The target is the chemotaxis protein CheW from Paenibacillus.

Target sequence: MDTLQGEQFIELSVGSETCALRIKDIHEIIKMQGVTDIPFSKPTVKGVINLRGRIIPVMSLRNLLGMPDESYTKTSRIIIICRHEELIGLIVDKVNHITAYEEIHSPLSAAYEESSHGVFLGIASRGEQLIGILELEGLLGN

Starting minibinder sequence: SWMLERLLRELARAGDKDLEAILRVVKEAVPEIENPFLKRHARIILAKLRKMKKDGDISKLKFYKILAMMVIAKSIRIQNQ

In silico complex, binder last:
Amino acid sequence: MDTLQGEQFIELSVGSETCALRIKDIHEIIKMQGVTDIPFSKPTVKGVINLRGRIIPVMSLRNLLGMPDESYTKTSRIIIICRHEELIGLIVDKVNHITAYEEIHSPLSAAYEESSHGVFLGIASRGEQLIGILELEGLLGN
Amino acid sequence: SWMLERLLRELARAGDKDLEAILRVVKEAVPEIENPFLKRHARIILAKLRKMKKDGDISKLKFYKILAMMVIAKSIRIQNQ
């Protein structure tokens, strides 16, 4: 993958850590709204929201990364992603800014993919801050 | 490097909540990483793991375990050609 082709990412916060998503994967970003709980759902599925008449499942990025839930704040957001014409909401702690990365280090290792389920596409950095580039297919548990 | 390949497999087997195993692997991996940027990334990860140990808070351990695996895997690829 040639990171110098100008692909852009949205940086986001999960806890005190930083992740990023490719902008092309994002349908829209909305403020937190009431999430309707679904009994007996997976721990990572928080429930559903009604987005302009569409019922959209919402997942927690914290839970997907093994972090405990926290109360939502004024900076919490739901990132709506479109995957195979389905909309899925992803709760994040904050959306920071749009950026490009000069270099993304992406492993090609069966041991990594097997144990991580392919959660990250690669790693980038900003100073001393390490940034996990999210892989939506792996992250969402296909 | 043969050492990094063993360390990557050991890291992959470590439980997601096993701070001591993950910390030990990353500590041993740092001197084996030749690429200066990846070595710096590994040092940052090691510092975070040590802070988790000191604070008794492993809530971010899985996040850093995965990052460590990525750093080590990329190092192997570069060093093996």
């Amino acid at each position: 993958m040639d990171t110098l082709q100008g692909e852009q990412f949205i940086e986001l916060s999960v806890g005190s850590e930083t992740c990023a998503l490719r902008i092309k994967d994002i349908h829209e970003i909305i403020k937190m709204q009431g999430v309707t709980d679904i009994p007996f759902s997976k721990p990572t599925v928080k429930g559903v929201i009604n987005l302009r008449g569409r019922i959209i499942p919402v997942m927690s990025l914290r839970n997907l990364l093994g972090m405990p839930d926290e109360s939502y704040t004024k900076t919490s957001r739901i990132i709506i992603i479109c995957r195979h014409e389905e909309l899925i909401g992803l709760i994040v702690d904050k959306v920071n800014h749009i950026t490009a990365y000069e270099e993304i280090h992406s492993p090609l290792s069966a041991a990594y993919e097997e144990s991580s389920h392919g959660v990250f596409l690669g790693i980038a950095s900003r100073g001393e801050q390490l940034i996990g580039i999210l892989e939506l297919e792996g992250l969402l548990g296909n | 490097s043969w050492m990094l390949e063993r360390l990557l497999r050991e890291l992959a087997r470590a439980g997601d909540k096993d701070l001591e195993a993950i910390l030990r692997v990353v500590k041993e991996a740092v001197p084996e990483i030749e690429n200066p940027f990846l070595k710096r990334h590994a040092r940052i990860i090691l510092a975070k793991l040590r802070k988790m140990k000191k604070d008794g808070d492993i809530s971010k351990l899985k996040f850093y375990k995965i990052l460590a695996m990525m750093v080590i895997a990329k190092s192997i690829r570069i060093q093996n050609q």

All the structures and binding outcomes here are computed predictions, and none comes from an experiment.

What does glutamate in place of the binder's Arg77 do? This arginine, in helix 4, lies against the target's Leu108 and hydrogen-bonds to its backbone.

Result: Predicted affinity rises sharply, and this variant becomes the working design. Glu77 still touches Leu108, though without the hydrogen bond in this model. The contacts do not explain the gain, but this spot may suit a negative charge better than a positive one.

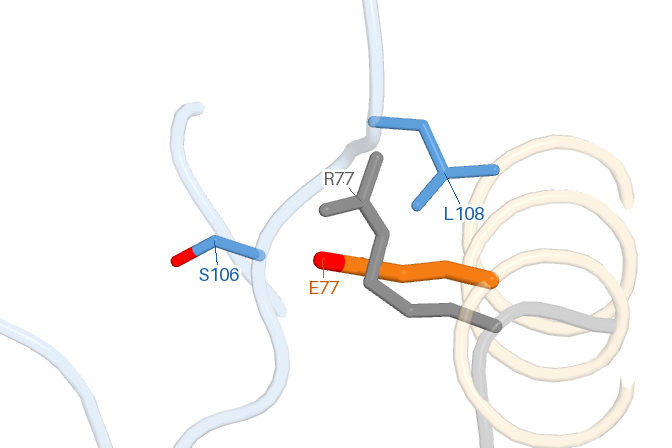
Glutamate (orange, the new side chain) in place of Arg77 (gray, the old one), with target residues Ser106 and Leu108 in blue. These views use one predicted model apiece and draw its polar contacts as dashes; some don't hold up in repeat predictions, and the text doesn't count them.

How does threonine fare in place of His41? From binder helix 3, the histidine touches the target's Ser125 and Leu130 and forms a hydrogen bond with the serine.

Result: The modelled interaction gets weaker, so His41 stays. Threonine reaches only Leu130. The binder's Phe37 now meets target Ser125 and its Phe63 meets target Cys19, but these contacts apparently cannot make up for the histidine's reach and hydrogen bond.

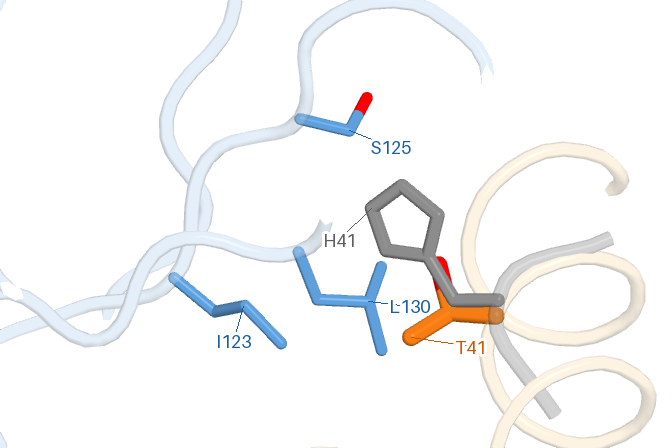
Threonine in place of His41, with the target's Ile123, Ser125 and Leu130.

What happens with valine in place of Ile45, a helix 3 residue that rests on the target's Leu130?

Result: Predicted affinity falls steeply, and the working design keeps Ile45. One carbon smaller, valine only grazes Leu130. The binder's Ile44 also loses that leucine, while its Arg40 and His41 lose hydrogen bonds to the target's Gly127 backbone and Ser125, respectively. Isoleucine probably helps seat this whole stretch of helix.

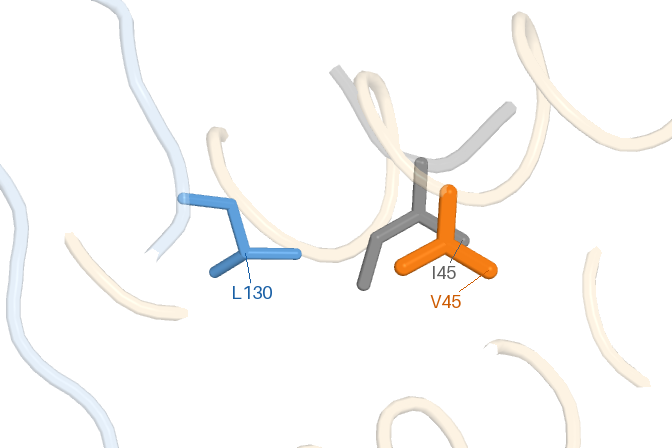
Valine in place of Ile45, beside the target's Leu130.

What about tyrosine in place of Met69? In the working design, this helix 4 methionine lies against the target's Ser115 and Ser116.

Result: The modelled interface deteriorates badly, and Met69 is retained. Tyrosine contacts the target's Tyr112 and His117 instead of the serines. In this design, a rigid ring may be harder to accommodate than a flexible chain.

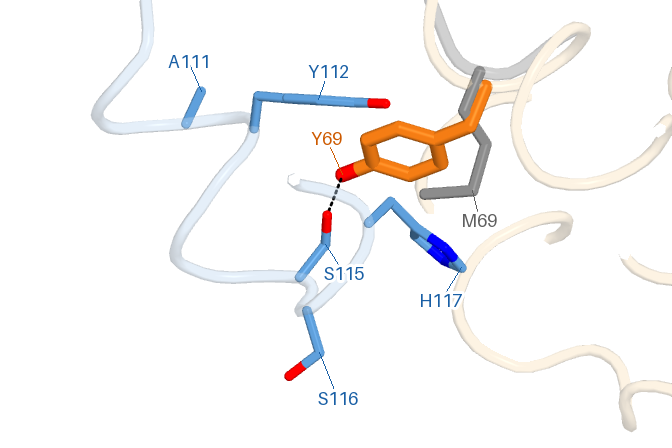
Tyrosine in place of Met69, with the target's Tyr112, Ser115, Ser116 and His117.

How does the binder respond to tyrosine in place of Lys74? The lysine, also in helix 4, just brushes the target's His105 and Ser106.

Result: The substitution is expected to reduce affinity greatly and is dropped. The variant cannot be placed reliably on the target, so there are no new contacts to interpret. The bulky ring or the loss of positive charge could be responsible.

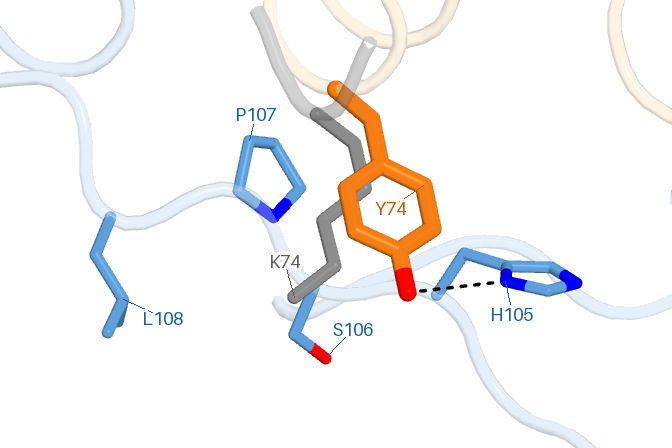
Tyrosine in place of Lys74, with the target's His105, Ser106, Pro107 and Leu108.

What comes of valine in place of Met70? This helix 4 side chain sits on a largely nonpolar target patch formed by Pro107, Phe120, Gly122 and Ile123.

Result: The modelled interaction gets stronger, and Val70 joins Glu77 in the working design. Valine exchanges the target's Phe120 for Tyr112 and keeps the other partners. The binder's His41 also reaches target Ile123, and its Lys74 forms a salt bridge with target Asp2. A compact hydrophobic residue may let the surrounding surfaces fit together better.

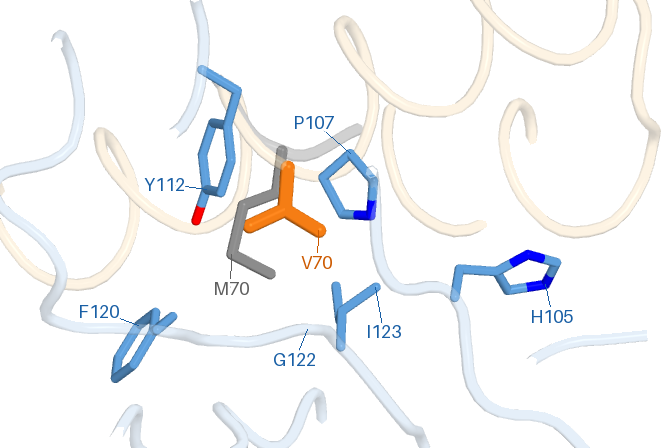
Valine in place of Met70, among the target's Pro107, Tyr112, Phe120, Gly122 and Ile123.

What is the effect of tyrosine in place of Asn35, a binder loop residue with no consistent contact with the target?

Result: There is a large fall in predicted affinity, so Asn35 remains. No trustworthy bound arrangement emerges, which leaves the cause open. Asparagine often stabilizes turns and the starts of helices, so its role could lie in the binder's own shape.

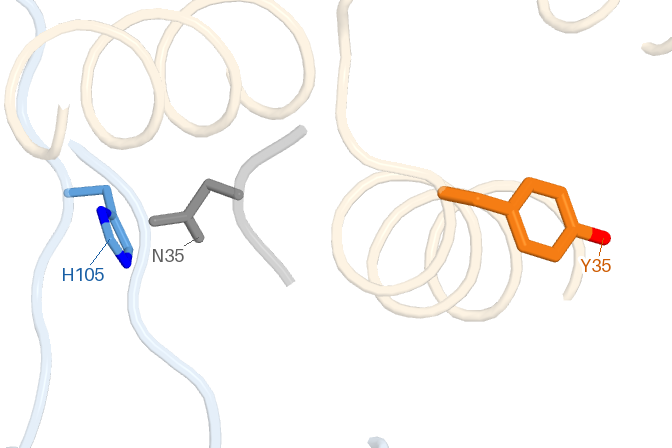
Tyrosine in place of Asn35 near the target's His105, with the variant superimposed on the earlier design's pose.

How does lysine do in place of Leu67? The leucine extends from helix 4 onto the target's hydrophobic Phe120, Ile123 and Leu130.

Result: The modelled interaction gets much weaker, and Leu67 is kept. Lysine still touches Phe120 and hydrogen-bonds to the Leu130 backbone, but gives up the packing against Ile123 and Leu130. Contacts shift elsewhere too, with gains for the binder's Lys60, Phe63 and Val70 and losses along helix 3. The likely cost is putting a charge into an oily patch.

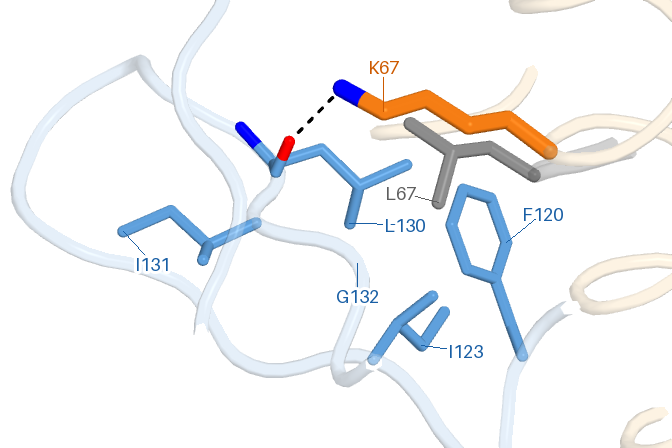
Lysine in place of Leu67, with the target's Phe120, Ile123 and Leu130.

What does glutamate in place of Lys62 bring? Early in helix 4, this lysine hydrogen-bonds to the backbone of the target's Leu64 and leans on its Leu65.

Result: Predicted affinity falls a long way, leaving Lys62 in the working design. Glutamate keeps the Leu65 contact but not the hydrogen bond, and the bond from binder Lys60 to target Ser16 also disappears. Lysine can donate a hydrogen bond to a backbone carbonyl while glutamate cannot, which plausibly explains part of the loss.

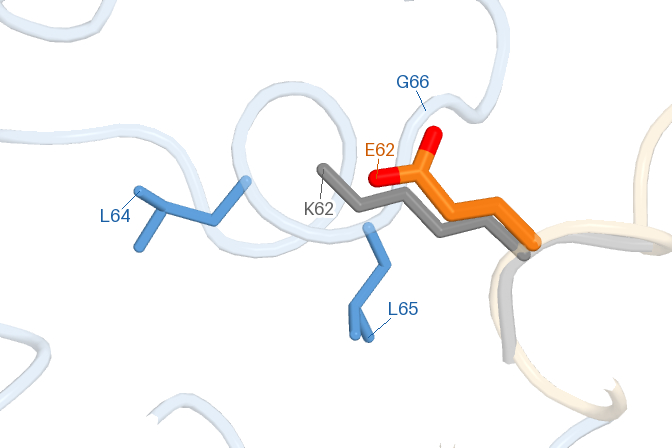
Glutamate in place of Lys62, beside the target's Leu64, Leu65 and Gly66.

What happens with leucine in place of Ile44, which contacts the target's Glu128 and Leu130 from helix 3?

Result: The modelled interface deteriorates, and the variant is set aside. Leucine touches the same partners, and the binder's Val71 gains a contact with target Ile123, so the contacts offer no clear explanation. Isoleucine's branching may simply fit better here.

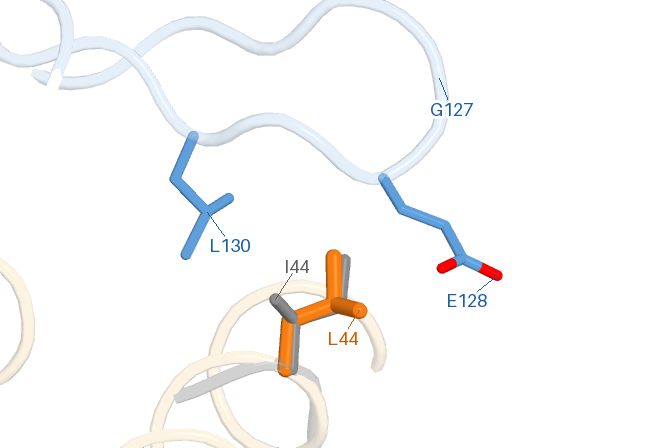
Leucine in place of Ile44, with the target's Gly127, Glu128 and Leu130.

How does arginine in place of Glu77 fare now that the binder carries Val70? In the current model, the glutamate touches the target's Leu108 and hydrogen-bonds to its backbone.

Result: This substitution is expected to reduce affinity sharply, so Glu77 stays. Arginine touches Leu108 without the hydrogen bond, and the binder's Phe63 trades target Leu65 for Cys19. Glutamate comes out ahead in both directions of the swap, whichever residue has the bond, suggesting that charge matters more.

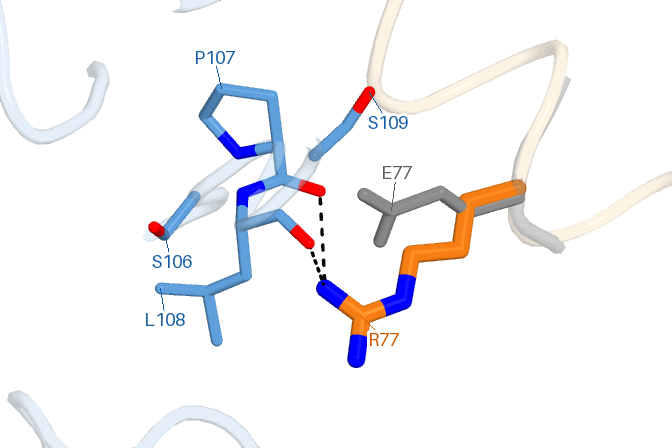
Arginine in place of Glu77, alongside target residues Ser106 to Ser109.

And what about tyrosine in place of Glu77, putting a neutral ring where the acid meets the target's Leu108?

Result: The modelled interaction gets weaker, and glutamate is again retained. Tyrosine lies against Leu108 but makes no bond to its backbone. The loss is smaller than with arginine, consistent with a site that prefers negative to neutral and neutral to positive.

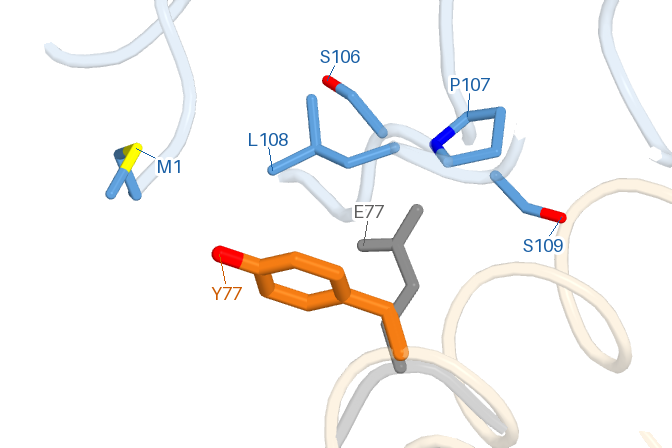
Tyrosine in place of Glu77, with the target's Met1 and Ser106 to Ser109.

What comes of glutamate in place of Phe37? This phenylalanine, near the start of helix 3, rests against the target's Glu103.

Result: Predicted affinity rises, and Glu37 is carried forward. It contacts the target's His105, while the binder's Arg40 gains a hydrogen bond to target Ser125. The new acid also sits close to the negative Glu103, which would normally be unfavorable, but the added interactions may outweigh that repulsion.

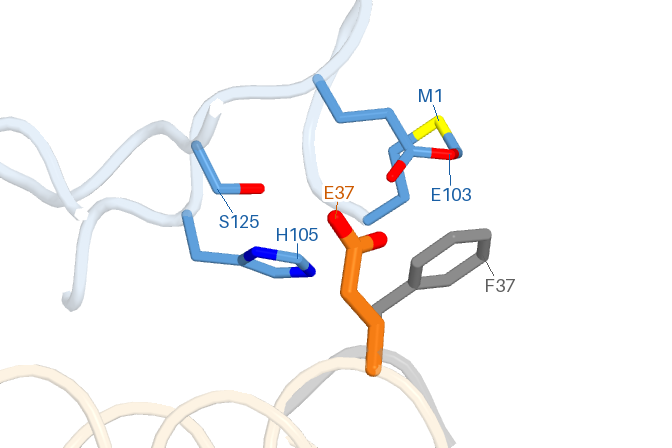
Glutamate in place of Phe37, with the target's Glu103, His105 and Ser125.

What does tyrosine in place of Met69 do in a binder that now has Val70 and Glu37? Here the methionine touches the target's Tyr112, Ser115 and Ser116.

Result: Predicted affinity is essentially unchanged, and Met69 stays. Tyrosine keeps only Ser115, and the binder's Ala12 and Ala73 lose touch with target Ser115 and Tyr112, respectively. The contacts do not show why a substitution that was so costly earlier is now tolerated, though the smaller neighbor at position 70 might give the ring more room.

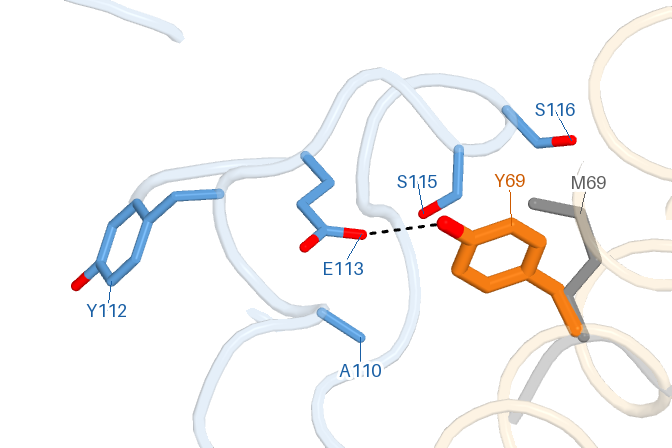
Tyrosine in place of Met69, near the target's Tyr112, Glu113, Ser115 and Ser116.

How does aspartate fare in place of Glu77, whose contact in the working design is a hydrogen bond to the target's Leu108 backbone?

Result: The modelled interaction is about as strong as before, so the working design keeps glutamate. Aspartate bonds to the backbones of target Leu108 and Ser109 and nestles against the serine. Binder Leu8 gains a contact with target Ala111, while binder Lys60 loses its salt bridge to target Glu17. Either acid seems to suit this position.

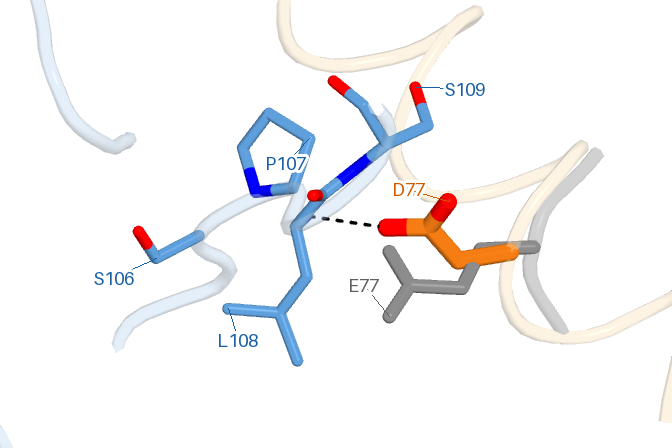
Aspartate in place of Glu77, alongside target residues Ser106 to Ser109.

What is the effect of arginine in place of Lys74? The lysine now lies along the target's His105, Ser106 and Pro107.

Result: Predicted affinity holds roughly steady, and Lys74 remains. Arginine touches His105 and Pro107, while the binder's Glu77 adds a contact with Pro107 and a hydrogen bond to the target's Ser109 backbone. Set beside the tyrosine variant, this suggests that the position suits a flexible, positively charged side chain.

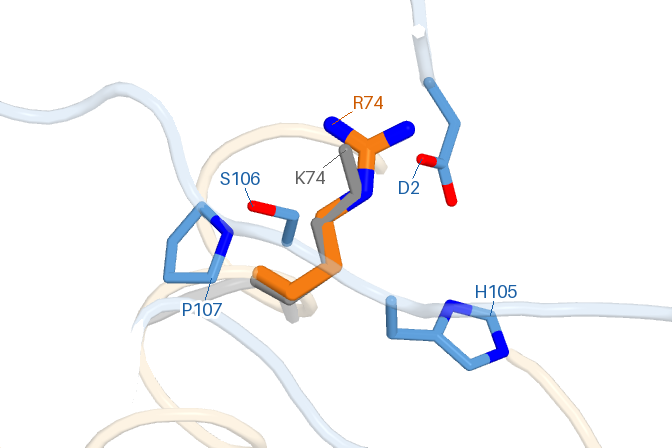
Arginine in place of Lys74, with the target's Asp2, His105, Ser106 and Pro107.

The best design of the series has glutamate in place of Phe37, valine in place of Met70 and glutamate in place of Arg77. Its predicted affinity is far higher than that of the starting design, and its interface is modelled with confidence.

Final sequence: SWMLERLLRELARAGDKDLEAILRVVKEAVPEIENPELKRHARIILAKLRKMKKDGDISKLKFYKILAMVVIAKSIEIQNQ

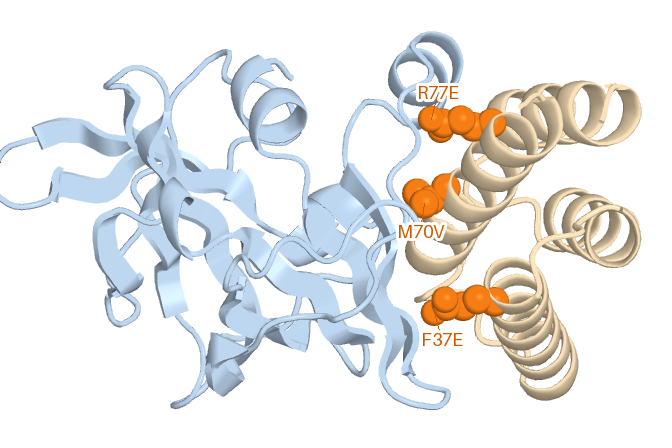
The whole final complex, with the target in pale blue, the binder in pale orange and the side chains that differ from the start as orange spheres.

So what does CheW want from a binder? The predictions favor close hydrophobic packing by helices 3 and 4 across the target's Phe120, Ile123 and Leu130. The binder's Ile44, Ile45, Leu67 and Val70 supply it, and their shapes matter: valine does better than methionine at 70 but much worse than isoleucine at 45. The binder's His41 adds both packing and a hydrogen bond to target Ser125. Its Phe63 and Ile66 extend the nonpolar surface, and its Arg40, Lys60 and Tyr64 make polar contacts, although no variant tests these residues.

Around that core, the predictions favor an acid at binder position 77, beside the target's Leu108 backbone, and glutamate over phenylalanine at 37. They also favor lysine at 62 and either lysine or arginine at 74. Methionine is the safer choice at 69, where the effect of tyrosine depends on the rest of the design.

The binder substitutions to avoid, on these predictions, are threonine at 41, leucine at 44, valine at 45, lysine at 67, glutamate at 62, arginine or tyrosine at 77, and tyrosine at 35 or 74. Those last two positions show that a residue with little or no target contact is not necessarily free to change.